# Designing a minibinder against an Imm33 domain protein

The starting design is a helical minibinder of 90 residues, set against an Imm33 domain-containing protein from Actinomycetes. All structures and binding effects here are model predictions, not experimental findings.

Target: MWFGDLAKAAIVSARVARDGVPAGWLYREDPDHDGDSGWRVFAGDESQEYVDDSANAAVVPLRDLIKAEPALEELFEAPSGSAFERGADGFVKAER

Starting design: MSARERARNGRRGEMNKETKIELLSANLEHHLEEIRRGEWEEVRRHVPADIAELRRKLEREKDPDYRRFLRRAIEAIARAYREKAAAEAQ

The binder's first loop runs past target Y27, Q48 and D52. Its helix 2 lies across target strand residues I11, A57 and V59, while helix 3 meets target W2 and the loop from P31 to D34. Each mutant is compared with the baseline, the best design so far.

## Helix 2 and the approach to it

Q: What does N27→L do in the middle of helix 2?

A: The mutant ranks higher and becomes the baseline. Asparagine rests against target H33 and V59, whereas leucine reaches A9, I11, D36 and V59. This largely nonpolar patch probably suits a hydrocarbon side chain better than an amide.

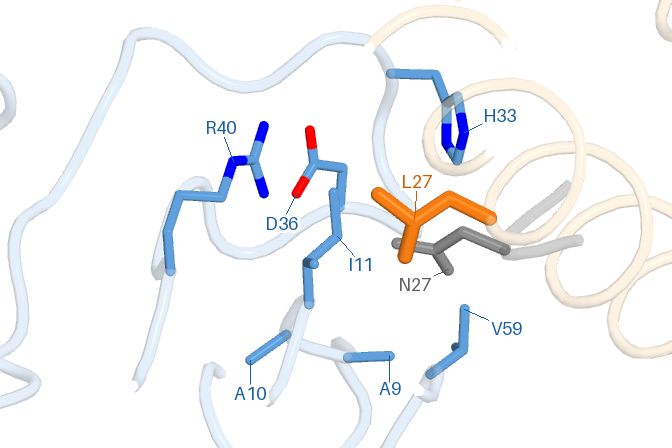
N27→L near target A9, I11 and V59, with the old side chain gray, the new one orange and target residues blue. In every panel, a dashed line is a polar contact in that particular model; the text goes by what most predictions agree on, which may be fewer bonds.

Q: How does E14→Q + L23→R fare?

A: Computed binding goes down sharply. Loop position 14 loses its backbone hydrogen bond to target Q48. On helix 2, arginine keeps target I11 and bonds to the V51 backbone, but gives up leucine's packing on S54 and A57. Either replacement could be responsible.

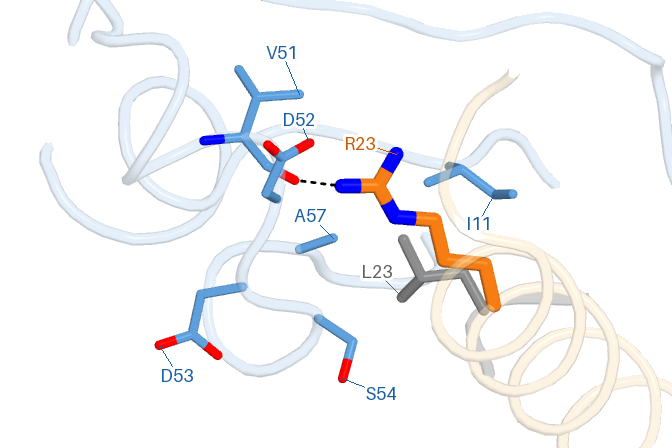
L23→R near target I11, V51, S54 and A57.

Q: What happens with T19→R, early in helix 2?

A: The modelled interaction gets much weaker. Like threonine, arginine bonds to the backbone of target D52 and touches D52 and S54. Binder N16 stops packing against D52, but that hardly explains so large a drop.

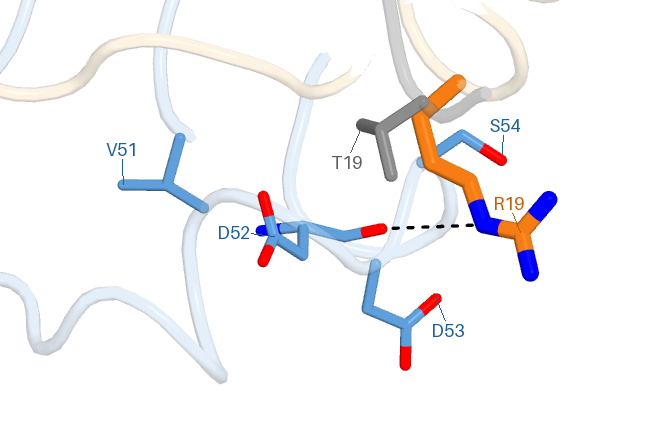
T19→R beside target D52 and S54.

Q: What about E14→R + L27→I?

A: This pair ranks far lower. Arginine only grazes target Q48 and D52, without the backbone bond to Q48. Isoleucine trades target I11 for H33 and G35, perhaps because it branches closer to the backbone than leucine. The two effects cannot be separated.

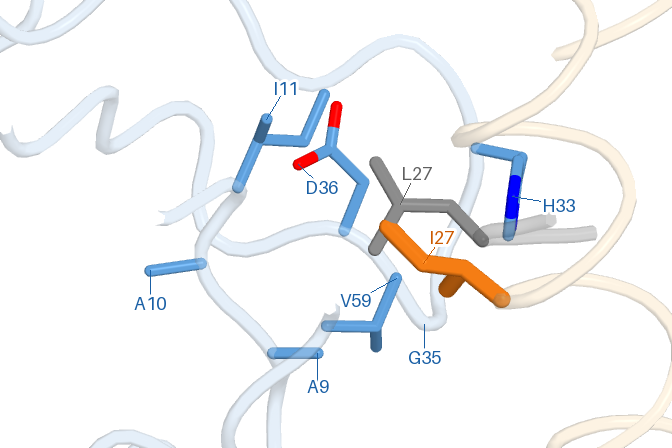
L27→I among target A9, I11, H33, G35 and V59.

Q: Does K20→N on helix 2 change anything?

A: Computed binding goes down. Lysine forms a salt bridge with target E29, while the shorter, neutral asparagine only brushes I11. Losing that charge pair is the likely cost, though contacts along the binder's first loop also shift.

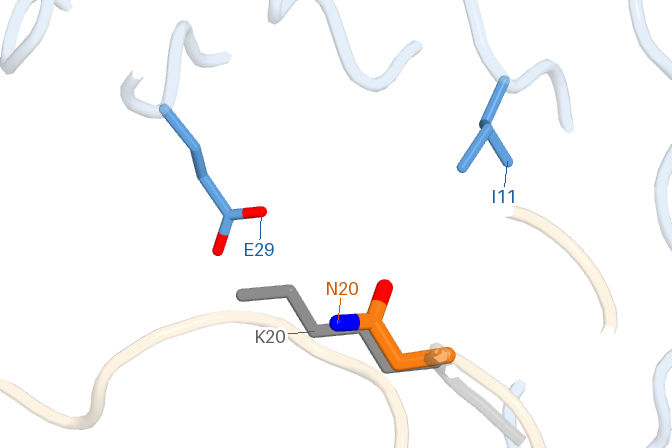
K20→N with target I11 and E29.

Q: How does L27→Y compare?

A: It ranks far lower. The model cannot place this mutant with confidence, so there are no reliable new contacts to read. The space leucine fills among target A9, I11, D36 and V59 may be too tight for a tyrosine ring.

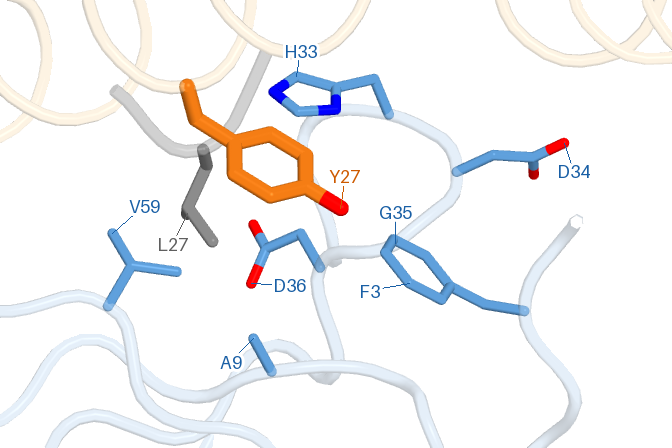
L27→Y near target A9, H33, D36 and V59.

## Along helices 1 and 2 and their connecting loop

Q: What does the charge reversal R11→E do on helix 1?

A: The ranking holds about level, and the baseline stays. Arginine skims target Q48, and glutamate skims E46 and Q48. Such a peripheral position seems indifferent to the reversal.

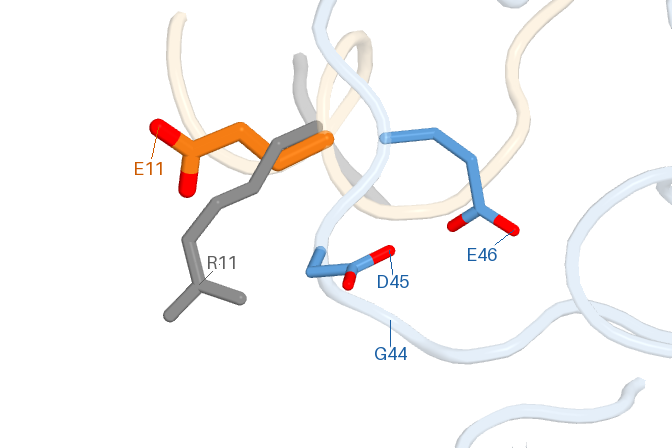
R11→E near target G44, D45 and E46.

Q: And H30→F, farther along helix 2?

A: The modelled interaction gets much stronger, making this the new baseline. Histidine touches only target V59, but phenylalanine covers A9, V59 and P61. Its nonpolar ring plausibly extends the hydrophobic contact made by binder L27, one turn away.

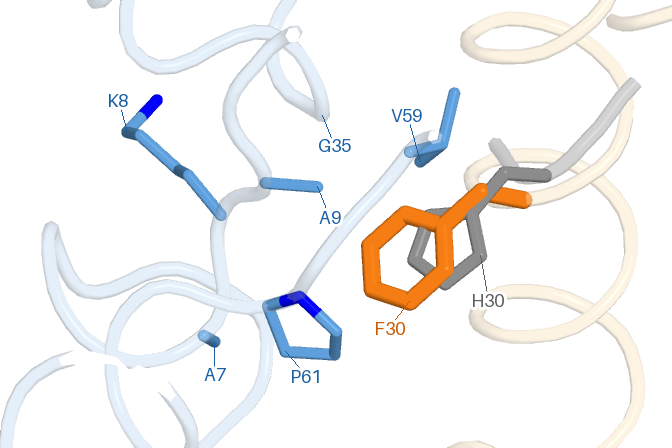
H30→F beside target A9, V59 and P61.

Q: What comes of R12→I + G13→A in the loop?

A: The mutant ranks lower. Arginine packs against target W25, bonds to it through the backbone and pairs with E85. Isoleucine exchanges all that for contact with F42. Alanine also loses glycine's backbone bond to target Y27, so both replacements are suspects.

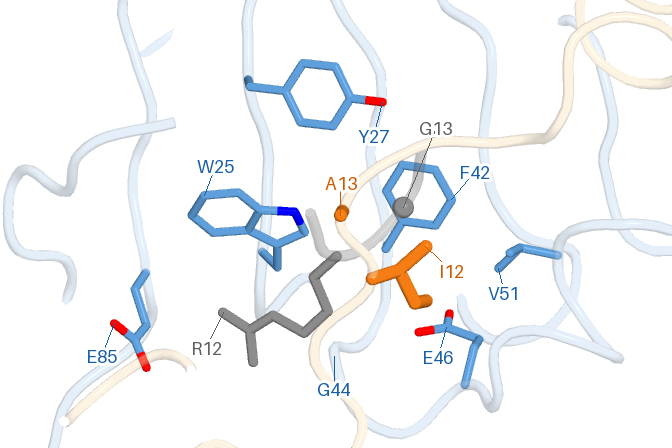
R12→I + G13→A near target W25, Y27, F42 and E85.

Q: How does H31→Y work out on helix 2?

A: Computed binding goes down. Histidine sits against target H33, D34 and G35. Tyrosine swaps G35 for W2 and F3, while binder L54 loses touch with target H33. The larger ring may disturb the fit against this loop despite its extra aromatic neighbors.

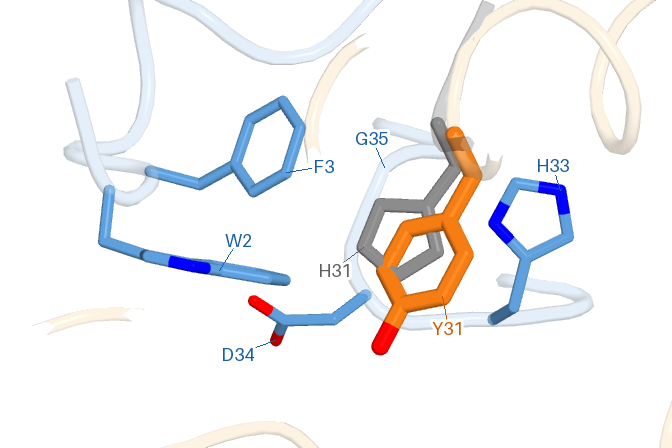
H31→Y among target W2, F3, H33, D34 and G35.

Q: What is the effect of G13→E?

A: The modelled interaction gets much weaker. Glutamate hydrogen-bonds to target W25 and touches F42, G44 and V51, but the backbone bond to Y27 disappears and the new charge lies near target E46. Alanine lost that bond too, suggesting that the loop needs glycine's small size or flexibility.

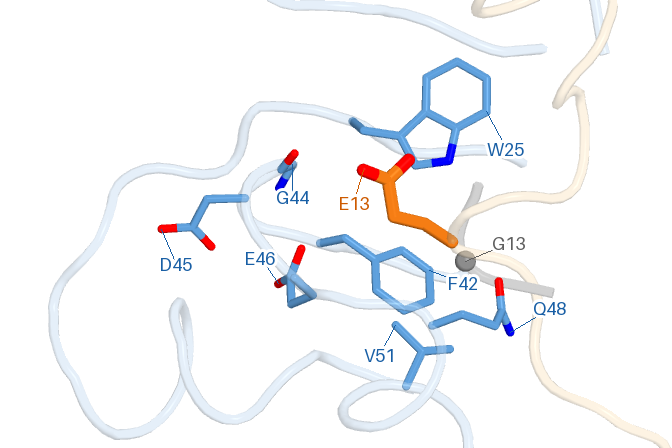
G13→E near target W25, F42, E46 and V51.

## Around the rim of the interface

Q: Does F69→S on helix 4 matter?

A: Computed binding is essentially unchanged, and the baseline stands. Phenylalanine scarcely reaches target D32 and serine makes no lasting contact, so there is apparently little to lose.

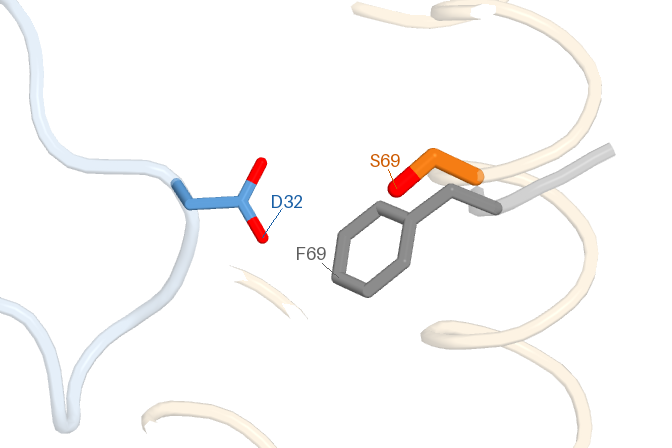
F69→S with target D32.

Q: Back in the loop, what does E14→V do?

A: It ranks lower. Valine keeps the backbone bond to target Q48 and adds packing on Y27, while binder L28 loses a backbone bond to target H33. These contacts offer no clear explanation, although valine's branching could constrain the loop.

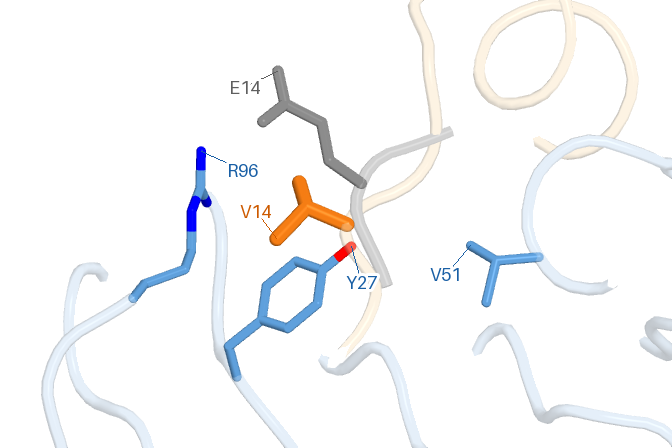
E14→V near target Y27, V51 and R96.

Q: How about L23→F + G38→A?

A: Computed binding falls steeply. Phenylalanine keeps leucine's contacts with target I11, S54 and A57 and adds A58, while binder D50 loses its bond to the target D34 backbone. Loop position 38 stays clear of the target either way. The ring may crowd helix 2, or alanine may strain the loop.

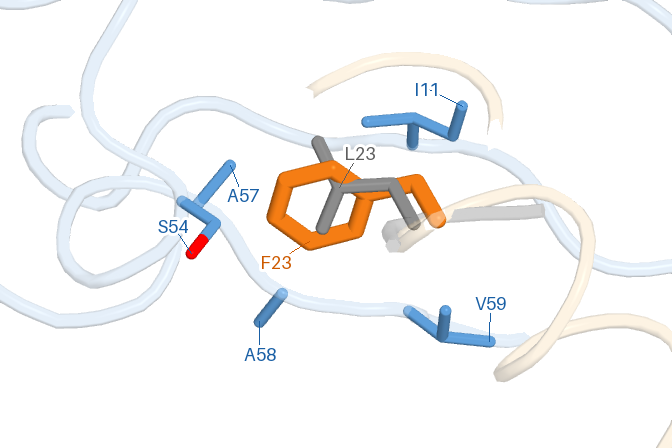
L23→F against target I11, S54, A57 and A58.

## Helices 3 and 4 and the target's acidic loop

Q: What follows from L54→E on helix 3?

A: The mutant ranks about the same and is not kept. Both side chains lean on target H33. Glutamate brings a like charge near D32, but this contact seems tolerant of it.

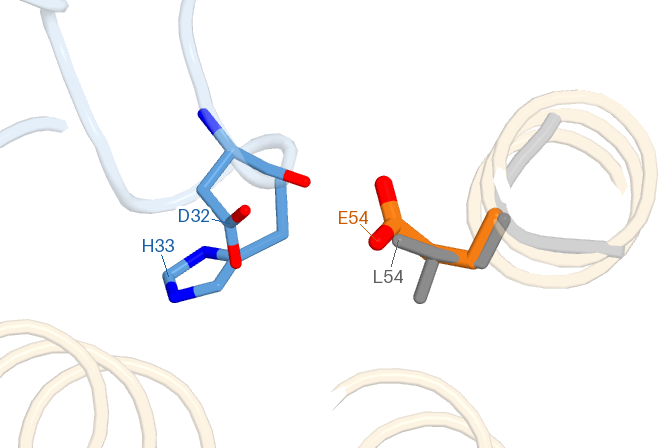
L54→E beside target D32 and H33.

Q: What does E53→R + F69→Y do?

A: Computed binding goes up, and both replacements enter the baseline. Glutamate has no lasting target contact, whereas arginine packs on H33 and forms a salt bridge with D34. Tyrosine's hydroxyl allows a hydrogen bond to target D32, which also gains a salt bridge from binder K57. Positive charges and hydrogen-bond donors should suit this acidic loop, but neither replacement can be credited alone.

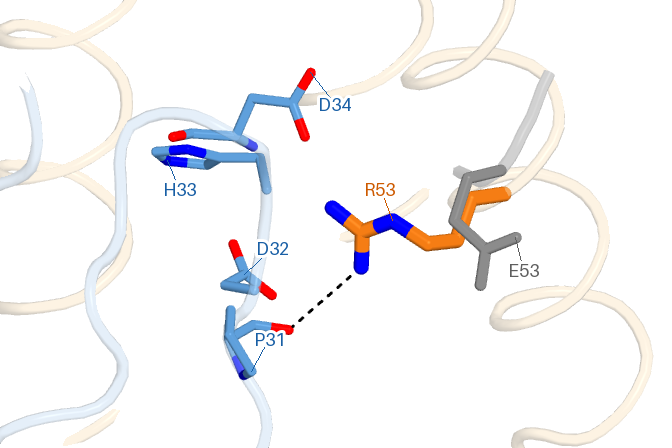
E53→R near target D32, H33 and D34.

## Helix 2 and its neighbors

Q: How does T19→N + K57→I turn out?

A: The modelled interaction gets far weaker. Asparagine keeps the bond to the target D52 backbone but leaves S54. On helix 3, isoleucine forfeits lysine's bond to the target P31 backbone and its salt bridge with D32. Both losses may contribute.

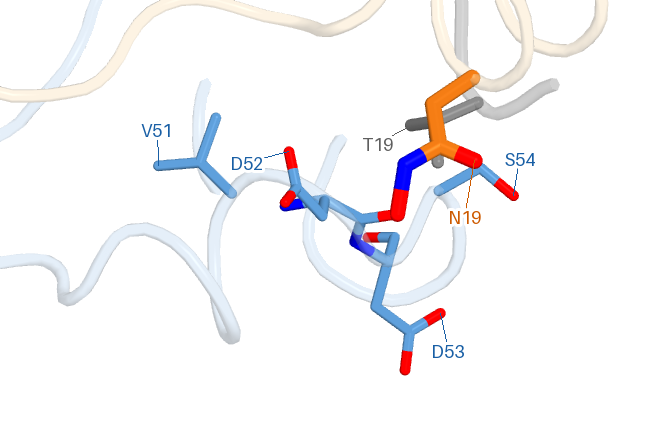
T19→N beside target D52 and S54.

Q: What happens with L28→I + F30→A?

A: The pair ranks lower. Isoleucine settles against target H33, which leucine only grazes, while alanine abandons A9, V59 and P61. Losing the ring is the likelier cause, given the earlier gain from H30→F alone.

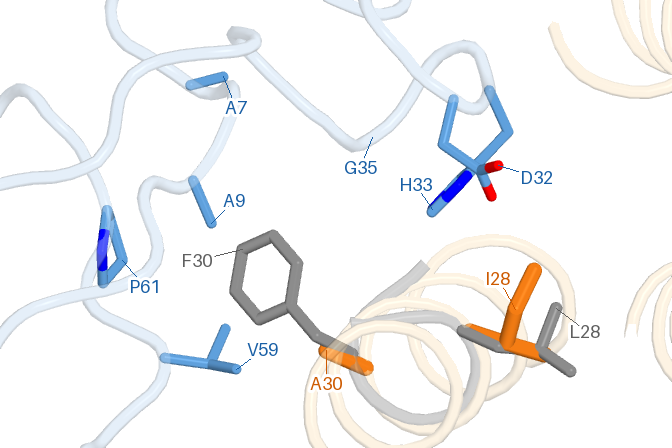
L28→I + F30→A near target A9, H33, V59 and P61.

Q: And R11→N + T19→D?

A: Computed binding goes down a long way. Position 11 still just brushes target Q48. Aspartate hydrogen-bonds to target S54 but loses threonine's hold on D52, possibly because both are acidic. Position 19 is the stronger suspect, since position 11 tolerated glutamate.

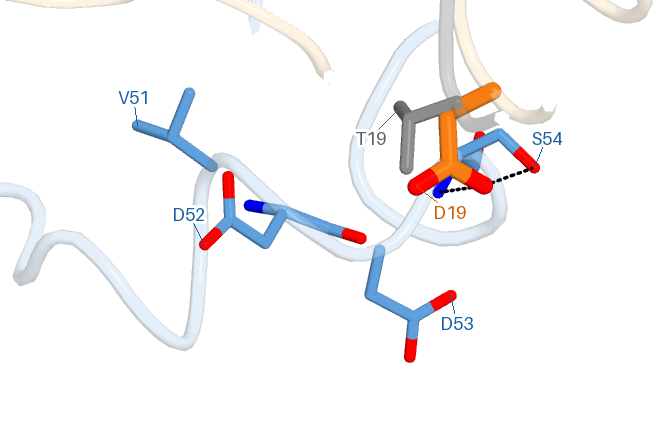
T19→D beside target D52 and S54.

## What the target wants

The best design carries N27→L + H30→F + E53→R + F69→Y. It ranks far higher than the start, and its interface is predicted with confidence.

Final design: MSARERARNGRRGEMNKETKIELLSALLEFHLEEIRRGEWEEVRRHVPADIARLRRKLEREKDPDYRRYLRRAIEAIARAYREKAAAEAQ

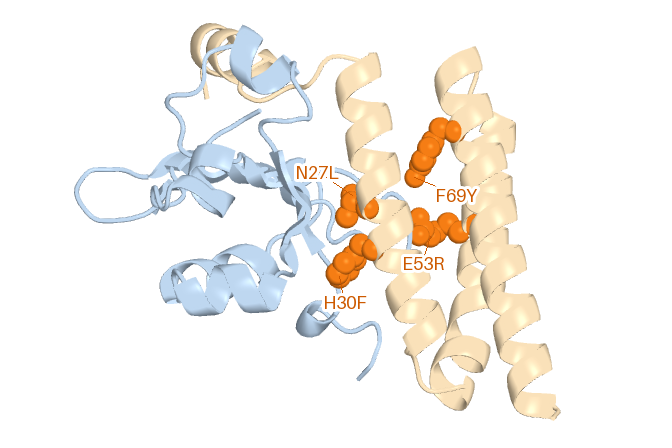
The final complex, with the target pale blue, the binder pale orange and side chains that differ from the start as orange spheres.

The predictions favor a fitted hydrophobic face on helix 2, with binder L23, L27 and F30 covering target A9, I11, A57, V59 and P61. Phenylalanine suits position 30, but aromatic bulk is no general recipe: tyrosine ranks lower at both 27 and 31.

Around that face, they favor positive charges and hydrogen-bond donors. Binder K20 pairs with target E29, while binder R53, K57 and Y69 engage target D32 and D34, though these three are only tested in combinations.

They also favor keeping binder R12, G13 and E14 in the loop, and threonine at 19 against target D52 and S54. Positions 11 and 54 tolerate the change to glutamate. The replacements to avoid are those that give position 13 a side chain, displace T19, or remove the charge pairs holding the rim.